# A minibinder for a Streptomyces VOC family protein

The binder covers an exposed β-strand edge and a neighbouring, largely hydrophobic patch on a VOC family protein from Streptomyces. Its third strand pairs with that edge, while its second helix lies across the patch.

Target sequence: MYFTPSPDEVGRWWSDALGAELHREEAGESVYTWLDVDGVEFGFHMADEKRNPHGGSTVTYWSVDDVDAVRQRLLDAGCTHHRGPLQVVPGRKICQVIDPFGIVIGLDGP

Starting binder, 68 residues: RRLRHEVVNDPRAIELARRLLEAESDEDRAAAFAALAELRERRAGGRVRAFTVYDEDGRPLVTFIPLN

Predicted starting complex, target first:
């Protein structure tokens, strides 16, 4: 789950980028949007300076079966390079890309 | 359907997560990632799970999501 000042805008962008259905829930003033990516929830929650400041010290690494292919798909969709690819051990590497809203996405796998 | 999520907050996991986030060299980042991934494998007992390290204040530092 990622925190953003604009869950609707970020969620829509990822929905278009991945070709996945966008889901939305409200609770009071809080908004949460999410995608179901291969059985895993990929979601965006309203940022709050007290609880969850944006650009904080958190990162999510997604395990994928082809890091180079997924990285390129994200770059083609509008993400930009951040770090790697970097070989961690034989047969496993990691990288990071940044989406158009400043969210860092990590990938790990072959 | 959601994967089982494992919450980890022991001091070793927190140290490794901070090293991973704060690494300034590729070598340090790779080493921190590898160490944390190994800890994840031991804690999961071979099961595939989402895995989040929380700091002492309950804030998430790093999450691993197993996908294909």
């Amino acid at each position: 789950m990622y925190f953003t000042p604009s869950p609707d805008e970020v969620g829509r962008w990822w929905s278009d980028a991945l070709g996945a259905e966008l889901h939305r829930e409200e609770a009071g003033e809080s908004v949460y949007t999410w995608l179901d990516v291969d059985g895993v929830e990929f979601g965006f929650h309203m940022a709050d300076e007290k609880r969850n400041p944006h650009g904080g010290s958190t990162v999510t690494y997604w395990s994928v079966d082809d890091v180079d292919a997924v990285r390129q798909r994200l770059l083609d969709a509008g993400c930009t390079h951040h770090r790697g690819p970097l070989q961690v051990v034989p047969g496993r590497k990691i990288c990071q890309v940044i989406d158009p809203f400043g969210i860092v996405i990590g990938l790990d796998g072959p | 359907r959601r994967l089982r999520h494992e919450v980890v907050n022991d001091p070793r996991a927190i140290e490794l997560a901070r090293r991973l986030l704060e690494a300034e060299s590729d070598e340090d980042r790779a080493a921190a990632f590898a160490a944390l991934a190994e800890l994840r494998e031991r804690r999961a007992g071979g099961r595939v799970r989402a895995f989040t390290v929380y700091d002492e204040d309950g804030r998430p530092l790093v999450t691993f999501i197993p996908l294909n």

All structures and all shifts in binding described here are computed, and none is confirmed by experiment. Each variant is compared with the parent sequence, the best design so far. Target residues are labelled as such, and the rest belong to the binder.

## The paired strand

The first variant is F33L + V62I + I65F + N68L. F33 sits among target Y61, V88, I94 and D108, and I65 against target V40, T60 and W62; the other two make only glancing contact. Predicted affinity is much lower. No reliable pose emerges, though resizing two packed side chains may spoil the fit.

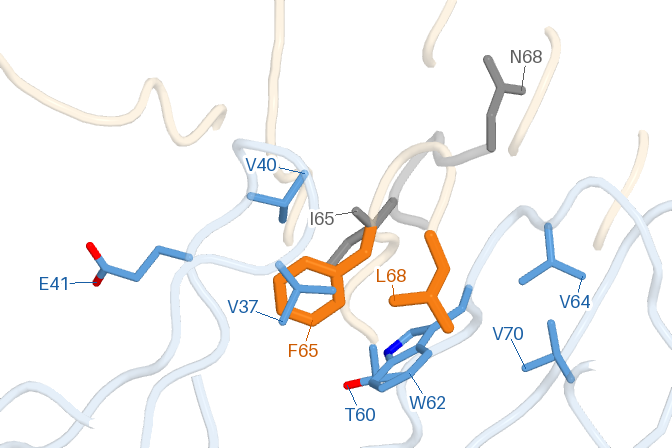
I65F and N68L near target V40, T60 and W62, with old side chains gray, new ones orange and target residues blue. Dashes in these pictures mark polar contacts in a single prediction; some don't hold up in repeat predictions, and the text doesn't count them.

T63P + L67I alters T63, whose backbone pairs with target V59 and Y61, and L67, which touches target V40 and W62. This is a far poorer predicted binder, with no dependable pose. Proline lacks an amide hydrogen and probably interrupts the pairing.

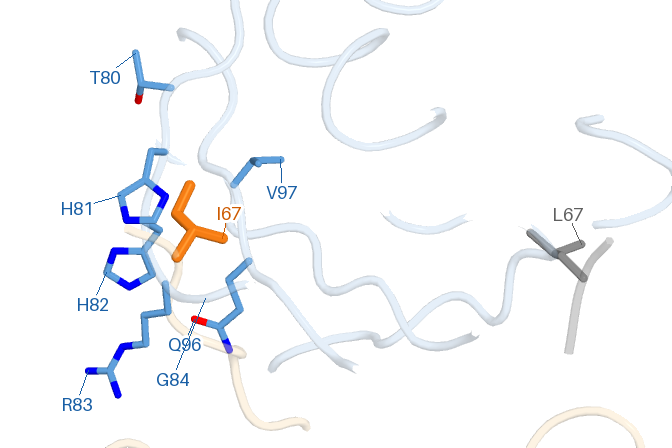
L67I, with the variant laid onto the earlier pose and target H81, H82 and R83 drawn.

In D26I + R40N + T63Q + I65Y, both strand positions start against target T60, D26 touches target L86, and R40 lies near target R92. Predicted affinity is lower. The pose is too uncertain to show why.

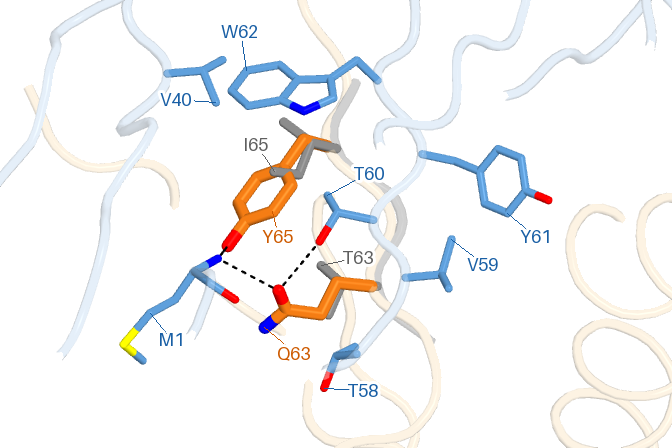
I65Y and T63Q near target V40, T60 and W62.

R2A + L61W + F64I + L67I replaces the free R2, the backbone-paired L61, F64 on target Y61, and L67 on target V40 and W62. The set is predicted to be harmful. Both isoleucines only graze the target, which may outweigh new contacts with target E41.

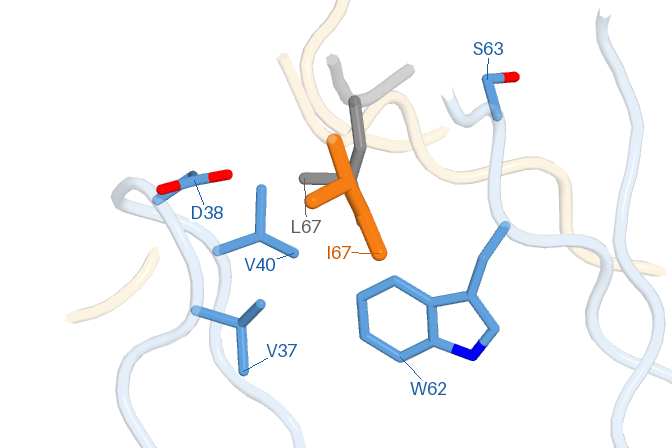
L67I beside target V40, W62 and S63.

## The helices and flanking loops

L20T + R29L changes L20, on target Y61, and R29, which presses against the like-charged target R83. Predicted affinity is higher, and this becomes the parent sequence. T20 loses contact, but L29 nestles among target R83, L86 and I94, and D26 gains a salt bridge to target R83. Trading repulsion for hydrophobic packing is the likely benefit.

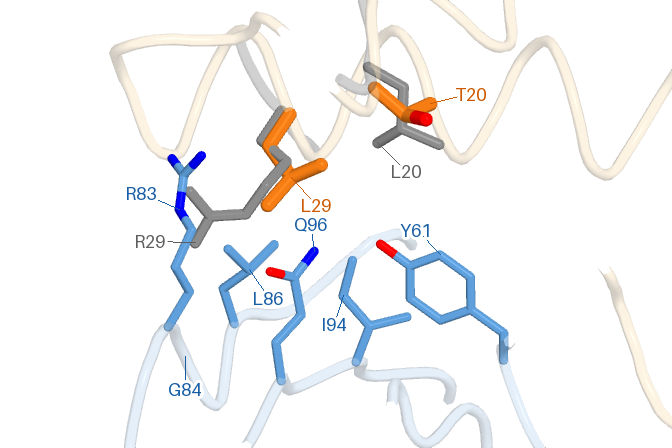
R29L and L20T with target Y61, R83, L86 and I94.

D26G + A50D changes that bridging aspartate and an alanine with no steady contact. The result is a poorer predicted binder. Target R83 loses both the salt bridge and a hydrogen bond to the S25 backbone, and glycine may also loosen the helix.

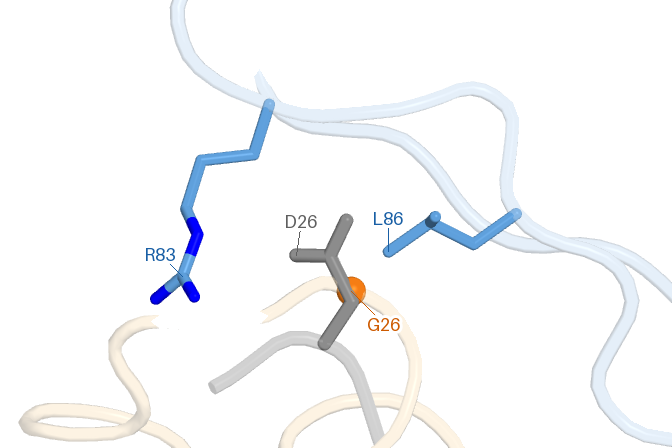
D26G beside target R83 and L86.

A23V + E24F + R59H + P60V covers two loops, one beside target R83 and one on target P53 and T58. Predicted affinity is lower. Backbone hydrogen bonds persist and F24 adds one, but H59 leaves target P53. That loss, or the loss of proline's rigidity, could be responsible.

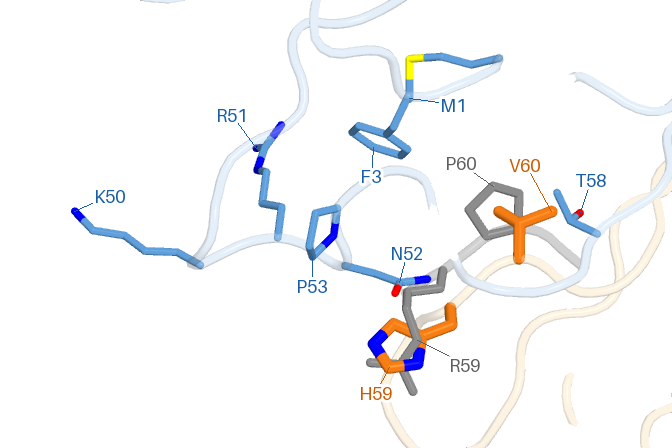
P60V and R59H near target N52, P53 and T58.

L21G + V62L + I65V + L67Y replaces L21, on target T58 and V59, and three residues lying along target T60 to V64. The combination is predicted to be very harmful. G21 scarcely reaches the target and L61 loses its backbone hydrogen bonds, suggesting that L21 supports this end of the pairing.

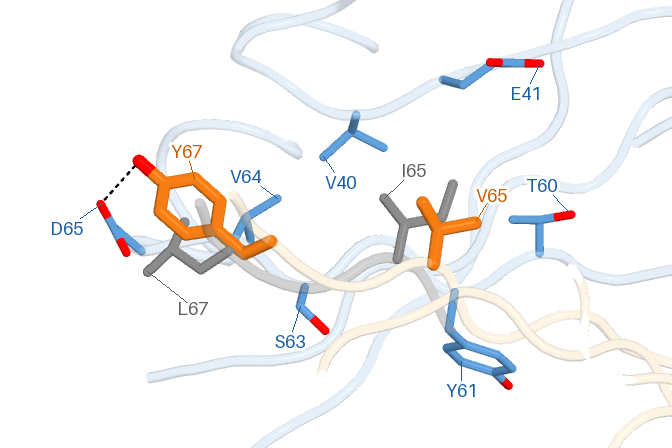
I65V and L67Y near target V40, T60, S63 and V64.

In D26Y + R49M + P66Y + L67N, the main existing contacts are the D26 salt bridge and L67 against target S63 and V64. Predicted affinity is lower. Y26 hydrogen-bonds to the backbone of target G84, perhaps a poor exchange for the charge pair, and N67 makes little contact.

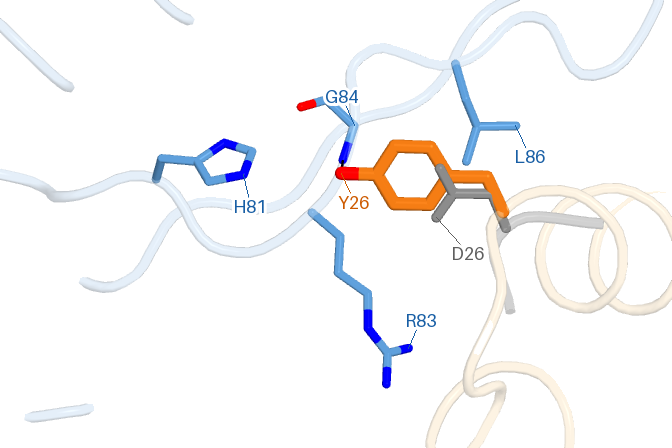
D26Y with target R83, G84 and L86.

R4F + L29F puts rings at the uninvolved R4 and at L29, among target R83, L86 and I94. The pair is predicted to be harmless, with no clear gain, so the parent sequence stays. F29 touches the same three residues, so the site seems to accept either hydrophobic side chain.

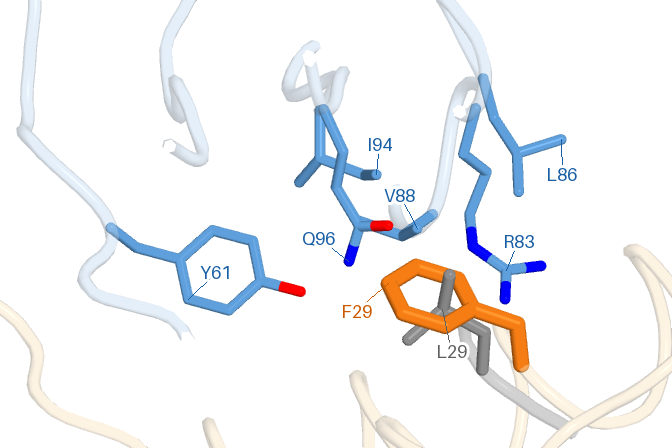
L29F among target R83, L86 and I94.

## The strand edge and the second helix

A34R + R40A + I65A + P66T changes the lightly engaged A34 and P66, R40 near target R92, and I65 on target V40, T60 and W62. This is a better predicted binder and the new parent sequence. R34 lies on target V88 and V89, hydrogen-bonding to the former's backbone, while A65 keeps the strand paired. The added helix contact and the loss of repulsion at position 40 may both contribute.

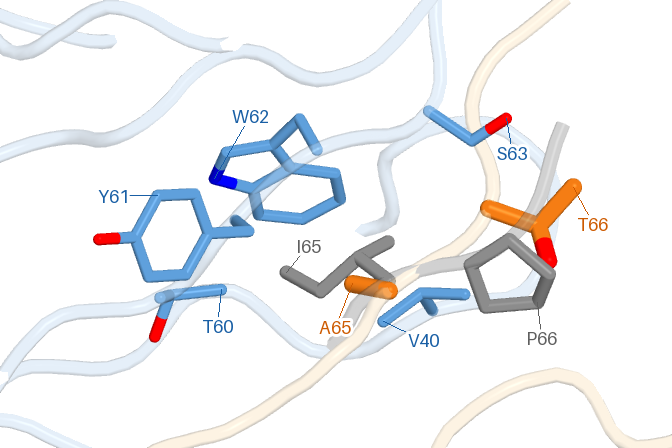
I65A and P66T near target V40, W62 and S63.

Next comes L21I + E24K + R59K + N68R. L21 rests on target T58 and V59, R59 hydrogen-bonds to the backbone of target R51, and the others are peripheral. Predicted affinity is lower. I21 shifts to target S57, K59 disengages and L61 loses its bond to target T58, any of which could matter.

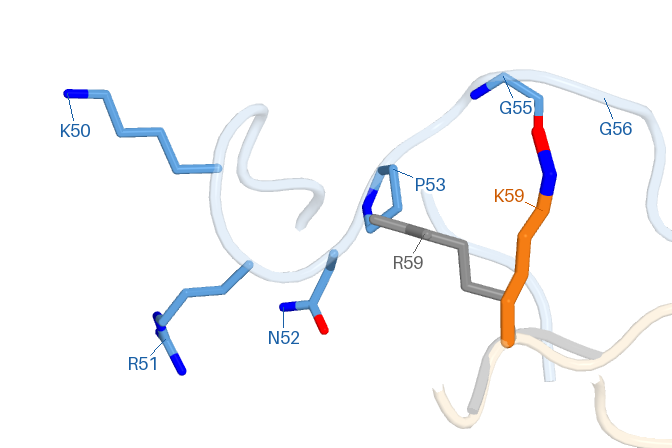
R59K near target R51, N52 and P53.

A30R + F33H alters A30, which skims target L86 to V88, and F33, among target Y61, V88, I94 and D108. The pair is predicted to be harmful. R30 adds contacts and H33 hydrogen-bonds to target D108, but R34 loses its bond to target V88. Burying a more polar ring may carry a cost.

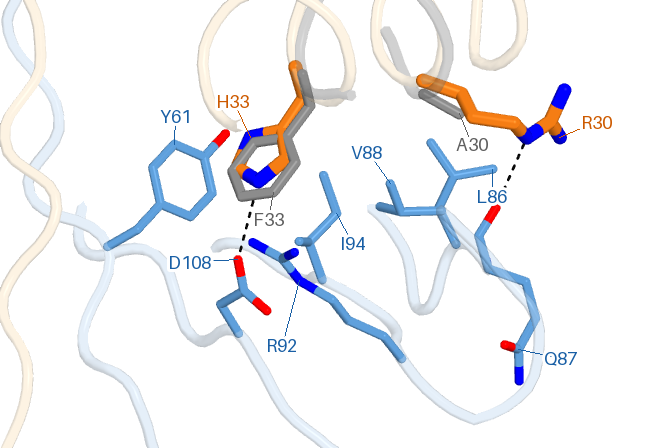
F33H and A30R with target Y61, Q87, V88 and D108.

L21H + R34Q + A37E + T66V replaces L21 on target T58 and V59, R34 on target V88 and V89, and two marginal contacts. Predicted affinity is much lower. E37 forms a salt bridge with target R92 but approaches the acidic target D108, Q34 hardly engages, and D26 loses its salt bridge. These costs probably add up.

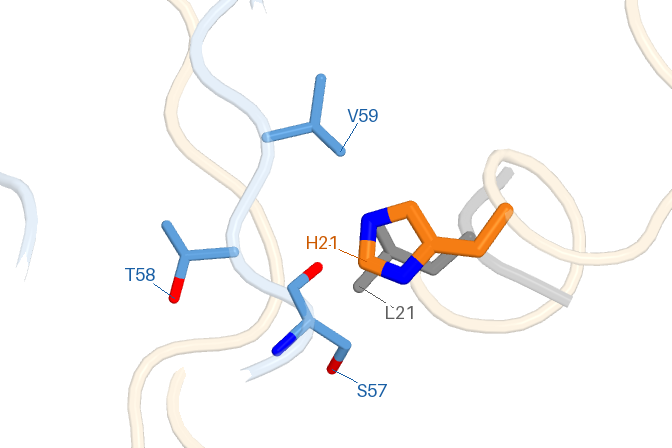
L21H beside target S57, T58 and V59.

In L21T + P60T + F64L + A65G, the first two positions contact target T58, F64 touches target Y61, and A65 touches target W62. The variant is a far poorer predicted binder. G65 stays paired but gives up its packing, and L61 loses its bond to target T58. A more flexible strand may be partly to blame.

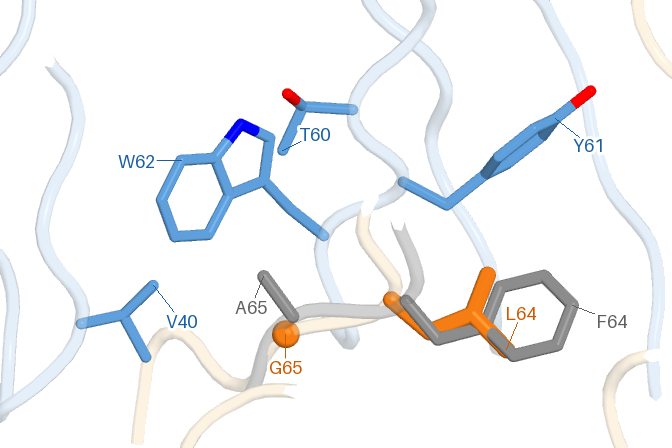
A65G and F64L near target Y61 and W62.

R34Y + P60F + T63S + L67M changes residues hydrogen-bonded to target V88, T58, V59 and Y61, plus the now free L67. It is predicted to be very harmful. F60 reaches target F3 and M67 target V40, apparently too little to offset lost hydrogen bonds at positions 34 and 61 and lost packing by A65.

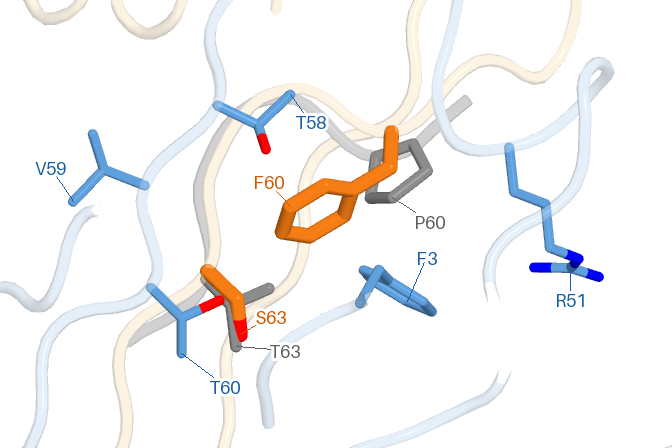
P60F and T63S near target F3, T58 and T60, with the old binder laid onto the new pose.

R2N + A30R + F33H + A37S revisits the helix pair facing target V88, adding changes at the free R2 and at A37, which brushes target R92. Predicted affinity is higher, making this the parent sequence. H33 again bonds to target D108, S37 hydrogen-bonds to target R92, and R49 gains a salt bridge with target D38. Since A30R + F33H alone is predicted to be harmful, the added changes tip the balance, most plausibly through S37.

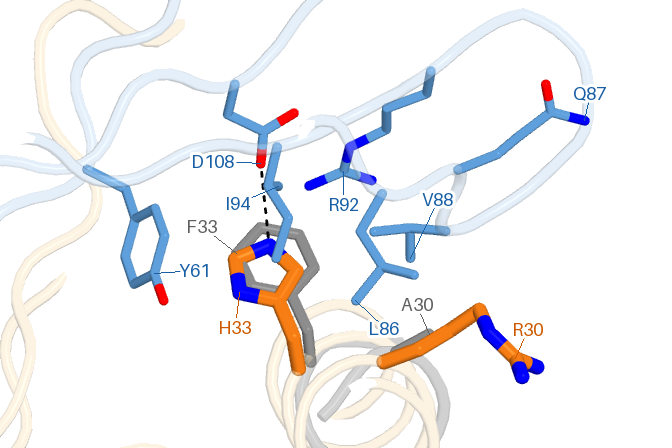
F33H and A30R with target L86, V88, R92 and D108.

E24K + R30M + P60A + A65V replaces E24 near target R83, R30 across target L86 to V88, P60 at target T58, and A65 on target W62. Predicted affinity is much lower. V65 gains contacts, but M30 retains only target L86, R49 loses its salt bridge and R59 its bond to target R51. These scattered losses probably dominate.

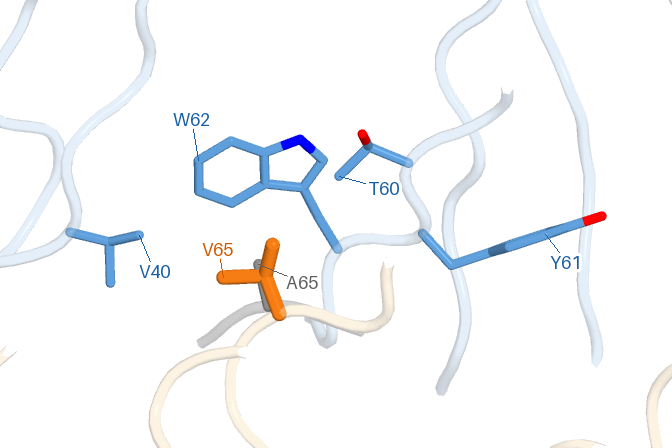
A65V near target V40, T60 and W62.

## The whole interface

The best design carries R2N + L20T + R29L + A30R + F33H + A34R + A37S + R40A + I65A + P66T and is a far better predicted binder than the start.

Its sequence: RNLRHEVVNDPRAIELARRTLEAESDEDLRAAHRALSELAERRAGGRVRAFTVYDEDGRPLVTFATLN

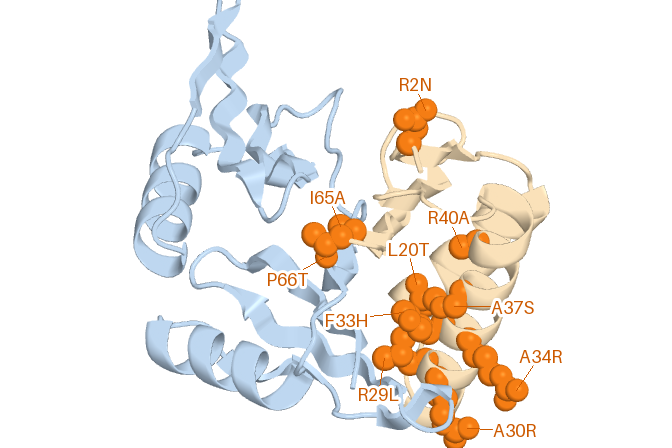
The final complex, with the target pale blue, the binder pale orange and side chains that differ from the start as orange spheres.

The predictions favor a strand whose backbone, at positions 61, 63 and 65, pairs with target V59, Y61 and S63. F64 covers target Y61, alanine suffices at 65, and L21, R59 and P60 flank one end of the pairing. On the second helix they favor aspartate at 26 for target R83, leucine or phenylalanine at 29, and arginines at 30 and 34 along target L86 to V89. Position 33 suits a ring, with histidine favored only in a variant that also places S37 by target R92.

Changes always come in groups, so single-residue lessons remain inferences. The predictions argue against proline at 63, glycine or aromatic residues at 65, replacing L21, D26 or P60, and placing like charges beside target R83, R92 or D108.